User: The target is an archaeal radical SAM protein, possibly just one domain of it.

Target sequence: MGEGREPPLLVVSTLVVPHYVDEHEIFNIANYIAEINPETPYVLLAFAPQHLMHDVPTTSRRQMEKVYKAAQEAGLKNIYIGNPWLLR

Starting nanobody, numbered sequentially along the chain: QVQLVESGGGLVQAGGSLRLSCAASGSISSINTTGWYRQAPGKQRELVATITRGGSTNYADSVKGRFTISRDNAKNTVYLQMNSLKPEDTAVYYCRHVQSDDSSRKEYWGQGTQVTVSS

Predicted structure:
Amino acid sequence: MGEGREPPLLVVSTLVVPHYVDEHEIFNIANYIAEINPETPYVLLAFAPQHLMHDVPTTSRRQMEKVYKAAQEAGLKNIYIGNPWLLR
Amino acid sequence: QVQLVESGGGLVQAGGSLRLSCAASGSISSINTTGWYRQAPGKQRELVATITRGGSTNYADSVKGRFTISRDNAKNTVYLQMNSLKPEDTAVYYCRHVQSDDSSRKEYWGQGTQVTVSS
């Protein structure tokens, strides 16, 4: 079986906003995705505040590591970090 | 709150098979993923395979086609069938269970079981 693939590529992403998105939420999202298809690409995007954002800091390297691990532990194979130049 | 009991490790010749079991007890949530990690001496612990509660599986490339992860939800037990074993598969194998409850993500590890594959 398994001739060519026809369905469109699905890529899921989550903006990792400190204080609003943590490893618990990422685990739940990633687990839901993995139940459908563990090969689905999942992009964890680093966040940086804009002028009108309140006291929300930029995503830290440590926070990104925690959420990356949570997504992996949920059963996803293909996890990517977006905007990595923002990580401090 | 969750206890994991691993079994099935041992010594086997290359080309042989082993079946690992990980029985979970305690307060098991409906959102969970269970899997196997392994660590060889002097190496980092690496993911071997995972299975979600609903049965979606993920395998490390190095074991795909040789290892099969499965689960029996009635017994809260996850199995790793390891076929065509190679000396490179020698490691301590750890069961890991990660679950989500209303407020938090919790992770649990077994104590590990040794798998040794001789040539």

All structures and binding effects here are computed rather than measured, so they may be mistaken.

What happens with S to G at position 103 of the binder?

Expert: The calculation strongly disfavors this mutant. S103, in CDR3, only grazes the target's H24, yet with glycine there is no reliable docked structure. So faint a contact cannot explain the result, though added flexibility may unsettle the loop.

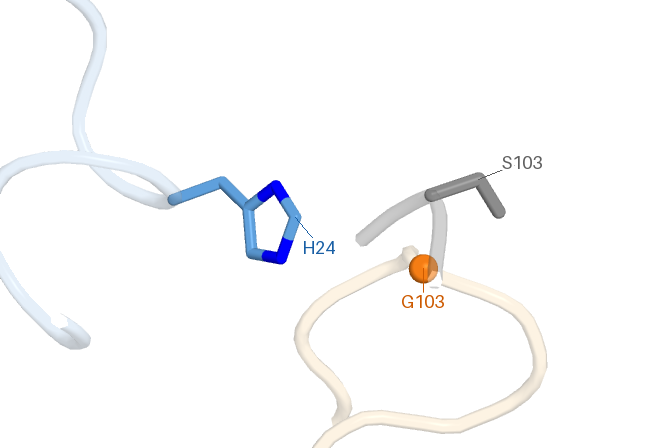
S to G at position 103, overlaid on the baseline pose near target H24, with the old side chain gray, the new one orange and target residues blue, as in all close-ups. Here and below, any dashes link polar atoms that lie close in one sampled model; the discussion ignores those that don't recur across predictions.

User: And S to G at position 100, in the same loop?

Expert: It is disfavored by the calculation. S100 hydrogen-bonds to the target's H24 and N28 and rests against F27, while glycine hardly reaches them. New backbone hydrogen bonds form elsewhere, but the binder's T33 and T52 lose packing. The serine hydroxyl probably helps fasten CDR3 to this helix.

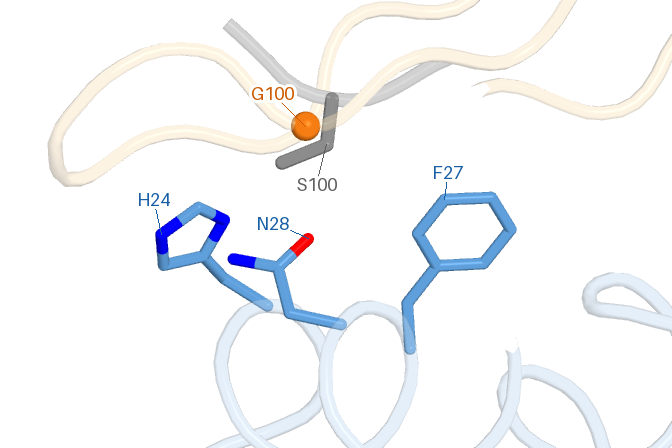
S to G at position 100, with target H24, F27 and N28.

User: What about E to K at position 107?

Expert: This replacement is favored and becomes the baseline. E107, in CDR3, puts a negative charge near the target's E73, whereas lysine forms a salt bridge with it. Turning repulsion into attraction is the likely benefit. Other contacts shift too: the binder's N32 engages target F27 and N31, while its I31 and R96 lose packing and S100 loses its bond to target H24.

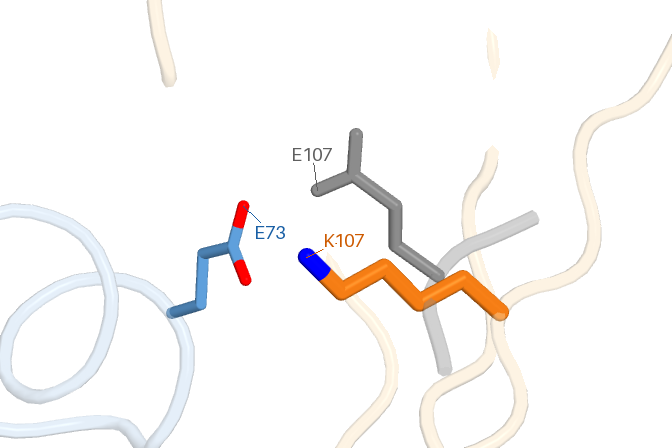
E to K at position 107, with target E73.

User: How does V to L at position 98 fare?

Expert: The calculation disfavors it. V98, in CDR3, lies against the target's F27. Leucine keeps that contact and also reaches target E73, but the binder's R96 loses its salt bridge to that glutamate. Although binder Y37 gains a hydrogen bond there, the longer side chain may crowd a useful charge pair.

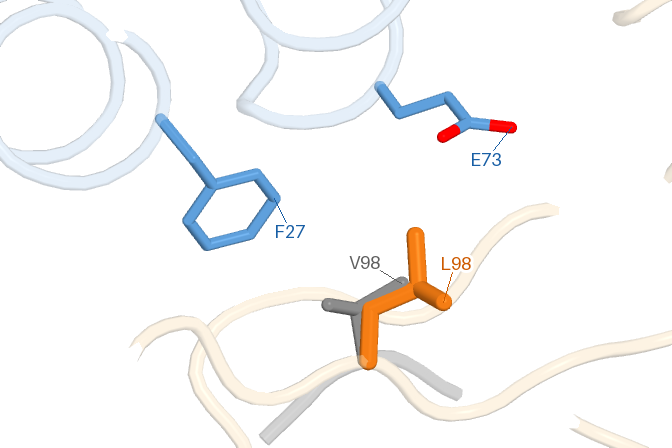
V to L at position 98, with target F27 and E73.

User: Then V to G at position 98?

Expert: That mutant is strongly disfavored, and the model cannot place it on the target with confidence. Glycine removes the hydrophobic side chain that meets target F27 and may also loosen the backbone. Together with the leucine result, this suggests a snug space suited to valine.

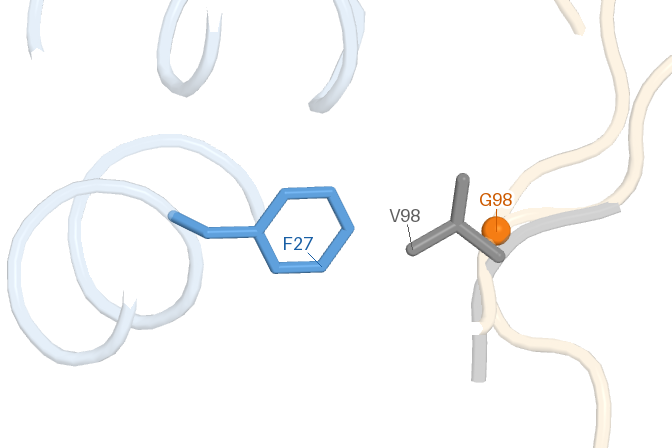
V to G at position 98, overlaid on the baseline pose, with target F27.

User: What does T to I at position 33 do?

Expert: It is heavily disfavored by the calculation. T33, in CDR1, hydrogen-bonds to the target's N31 and the backbone of A74, and also nestles against A74. With isoleucine, no dependable pose emerges. Both side chains are beta-branched, but isoleucine is larger and lacks the hydroxyl, so lost hydrogen bonding, crowding or both could be responsible.

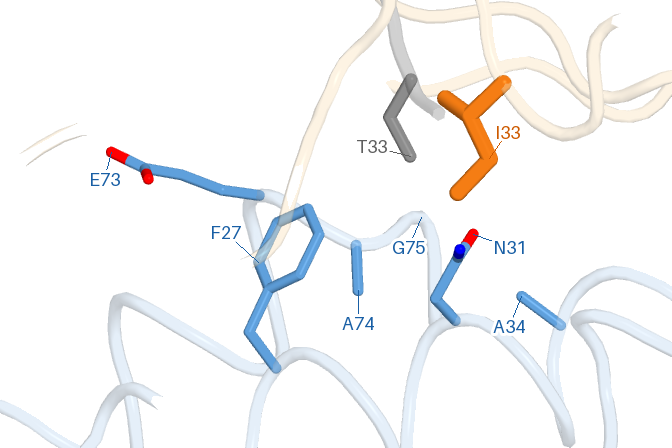
T to I at position 33, with target F27, N31, A34, E73, A74 and G75.

User: Next door, what about N to R at position 32?

Expert: The calculation strongly disfavors the replacement. In the baseline, the binder's N32 touches target F27 and hydrogen-bonds to target N31. The arginine mutant has no trustworthy docking arrangement, perhaps because a long, charged side chain fits poorly where a short amide sits.

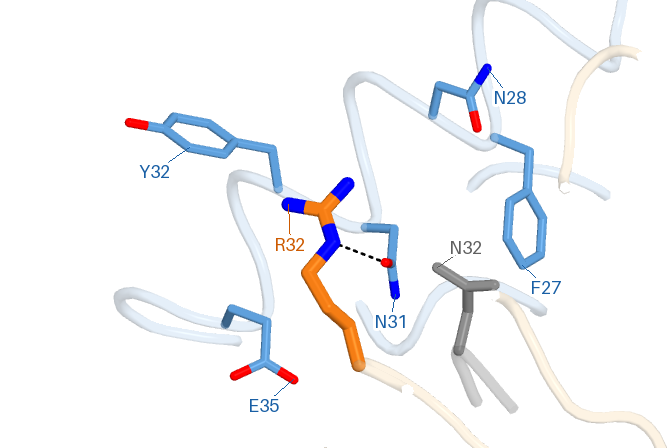
N to R at position 32, with target F27, N28, N31, Y32 and E35.

User: How about T to I at position 57?

Expert: This one is favored, and it joins K107 in the baseline. Threonine and isoleucine at this CDR2 position both just brush the target's P38, so direct contact offers no explanation. Elsewhere, binder I31 regains target N31, V98 reaches target E73, and S100 recovers its bond to target H24, while binder N32 and T50 lose contacts. The effect may be indirect, through how the nanobody sits.

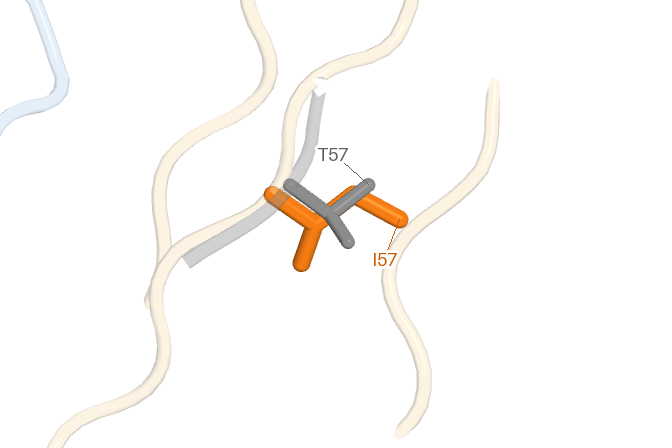
T to I at position 57, with no target residue near enough to draw.

User: And N to F at position 58?

Expert: It is strongly disfavored. N58, in CDR2, hydrogen-bonds to the backbone of the target's L76 and lies against K77. Phenylalanine holds no lasting contact with the target, and the binder's S104 loses its backbone bond to target H24. A bulky ring without the amide seems ill suited to this loop's exposed backbone.

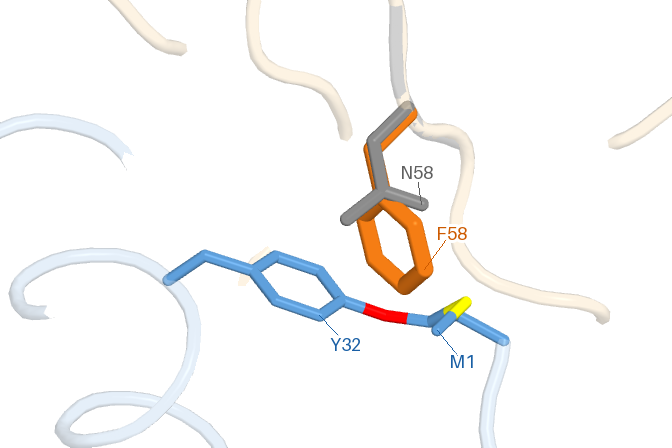
N to F at position 58, with the old binder overlaid on the new pose and target M1 and Y32 drawn.

User: What is the outcome of D to Y at position 102?

Expert: The calculation disfavors this mutant. D102, in CDR3, skims the target's H24, and tyrosine merely skims N28, so the ring adds little surface. The contact changes that accompany I57 are reversed, including S100's bond to target H24. The cost may come from that rearrangement, since the residue's own contacts explain little.

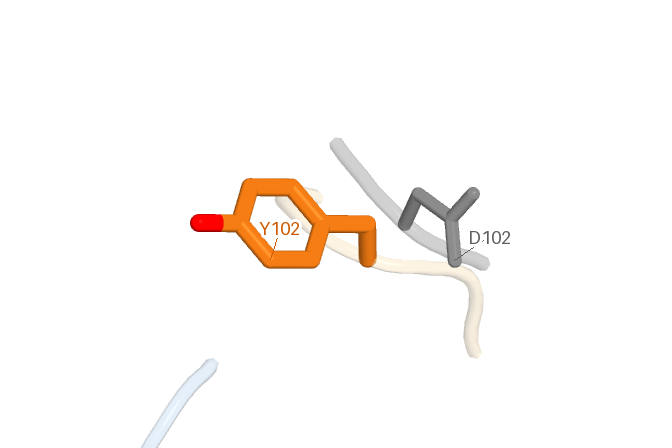
D to Y at position 102, with no target residue within drawing range.

User: What about I to L at position 57?

Expert: The calculation is essentially indifferent, and I57 stays. Leucine grazes the target's P38 just as isoleucine does. The position apparently accepts either hydrophobic shape, as might be expected at the fringe of an interface.

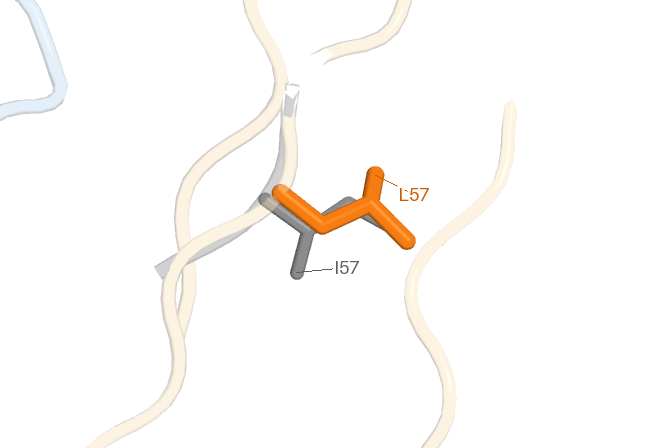
I to L at position 57, with no target residue close enough to show.

User: How does R to Y at position 105 turn out?

Expert: It is favored by the calculation and is carried forward with K107 and I57. R105, in CDR3, lies along the target's E23, H24 and F27 and forms a salt bridge with E73. Tyrosine gives up the bridge but keeps the packing. A flat, less flexible ring plausibly suits the histidine and phenylalanine surface better, and the binder's R96 remains available to pair with target E73.

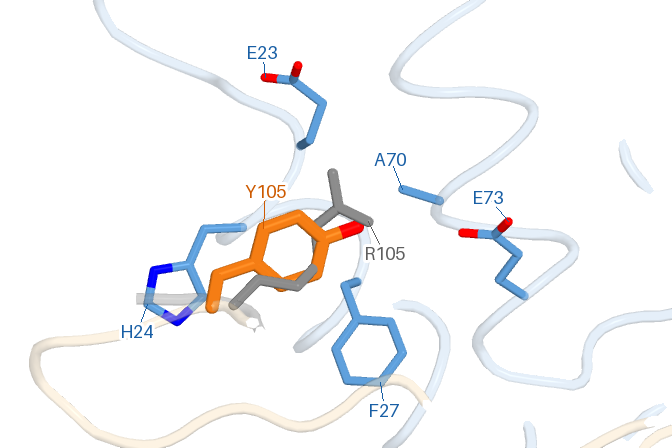
R to Y at position 105, with target E23, H24, F27, A70 and E73.

User: And N to Q at position 32?

Expert: This replacement is disfavored. In the current baseline, binder N32 only lightly touches target N31. Glutamine reaches target F27, but the binder's I31 and T33 both lose their hold on target N31, and T33 finds other contacts, with target F27 and the backbone of E73. As with arginine, extra length here seems to disturb CDR1.

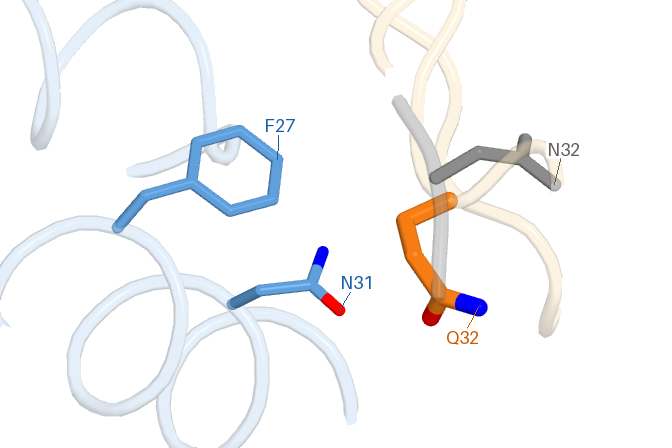
N to Q at position 32, with target F27 and N31.

User: What happens with I to Y at position 31?

Expert: The calculation disfavors it. The binder's I31, in CDR1, leans on the target's N31, whereas tyrosine finds no consistent partner. Binder T33 also loses its packing on target E73 and its bond to the backbone of A74. Gains at binder T50 and D101 apparently do not compensate for a less well seated CDR1.

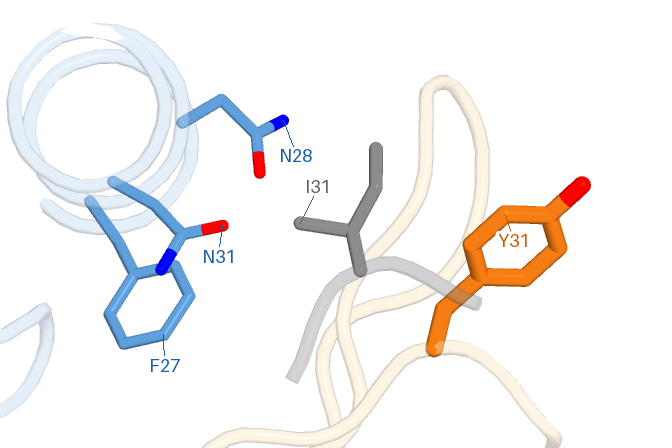
I to Y at position 31, with target F27, N28 and N31.

User: How about R to S at position 96?

Expert: That mutant is disfavored. R96, at the base of CDR3, forms a salt bridge with the target's E73, while the short, neutral serine makes no stable target contact. The binder's K107, no longer bridging to that glutamate in the baseline, takes up the pairing but seems an incomplete substitute.

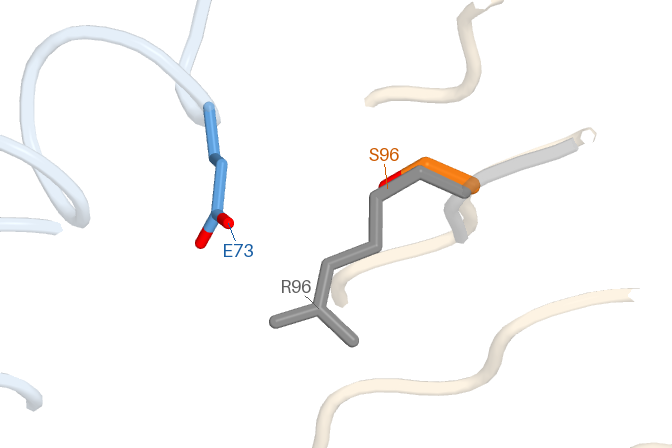
R to S at position 96, with target E73.

User: And I to L at position 31?

Expert: The calculation strongly disfavors it. Leucine fails to keep isoleucine's contact with the target's N31. Binder T33 and V98 both come away from target E73, and T33 loses its bond to the backbone of target A74. Since leucine matches isoleucine in size and tyrosine is also disfavored, isoleucine's branching next to the backbone may be what matters.

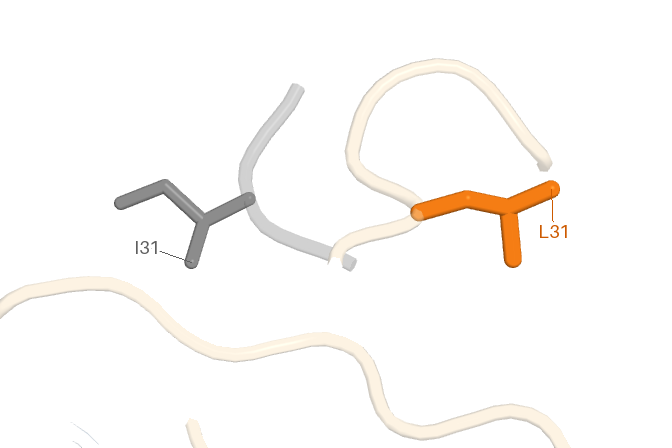
I to L at position 31, with the old binder overlaid on the new pose and no target residue near enough to draw.

User: Which design comes out best overall?

Expert: It combines E to K at position 107, T to I at position 57 and R to Y at position 105. The calculation strongly favors it over the starting nanobody and models its interface with confidence.

Final sequence: QVQLVESGGGLVQAGGSLRLSCAASGSISSINTTGWYRQAPGKQRELVATITRGGSINYADSVKGRFTISRDNAKNTVYLQMNSLKPEDTAVYYCRHVQSDDSSYKKYWGQGTQVTVSS

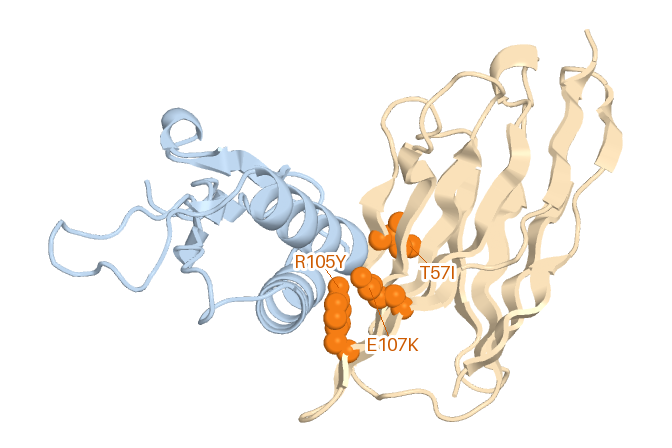
The whole final complex, with the target pale blue, the binder pale orange and side chains that differ from the start as orange spheres.

User: What does this target want from a binder?

Expert: The predictions favor close-fitting side chains along the target's helix from E23 to E35. Against its H24 and F27, the binder does best with a small hydrogen-bonding S100, a compact hydrophobic V98 and an aromatic Y105. Around target N31, beta-branched I31, short N32 and hydroxyl-bearing T33 are preferred, with T33 also bonding to target A74.

Target E73 calls for positive charge, chiefly from binder R96. Lysine is preferred to glutamate at position 107 even though its bridge is absent from the final model, so removing repulsion may be its lasting contribution.

In CDR2, polar N58 suits the target's L76 and K77 loop, and position 57 takes isoleucine or leucine. Binder T52, R53, G54 and S56 hydrogen-bond to target E35, and D61 pairs with target K77, although none of these five is varied.

The predictions argue against glycine at binder positions 98, 100 and 103, longer side chains at 32 and 98, aromatic rings at 31, 58 and 102, and even modest changes such as leucine at 31 or isoleucine at 33.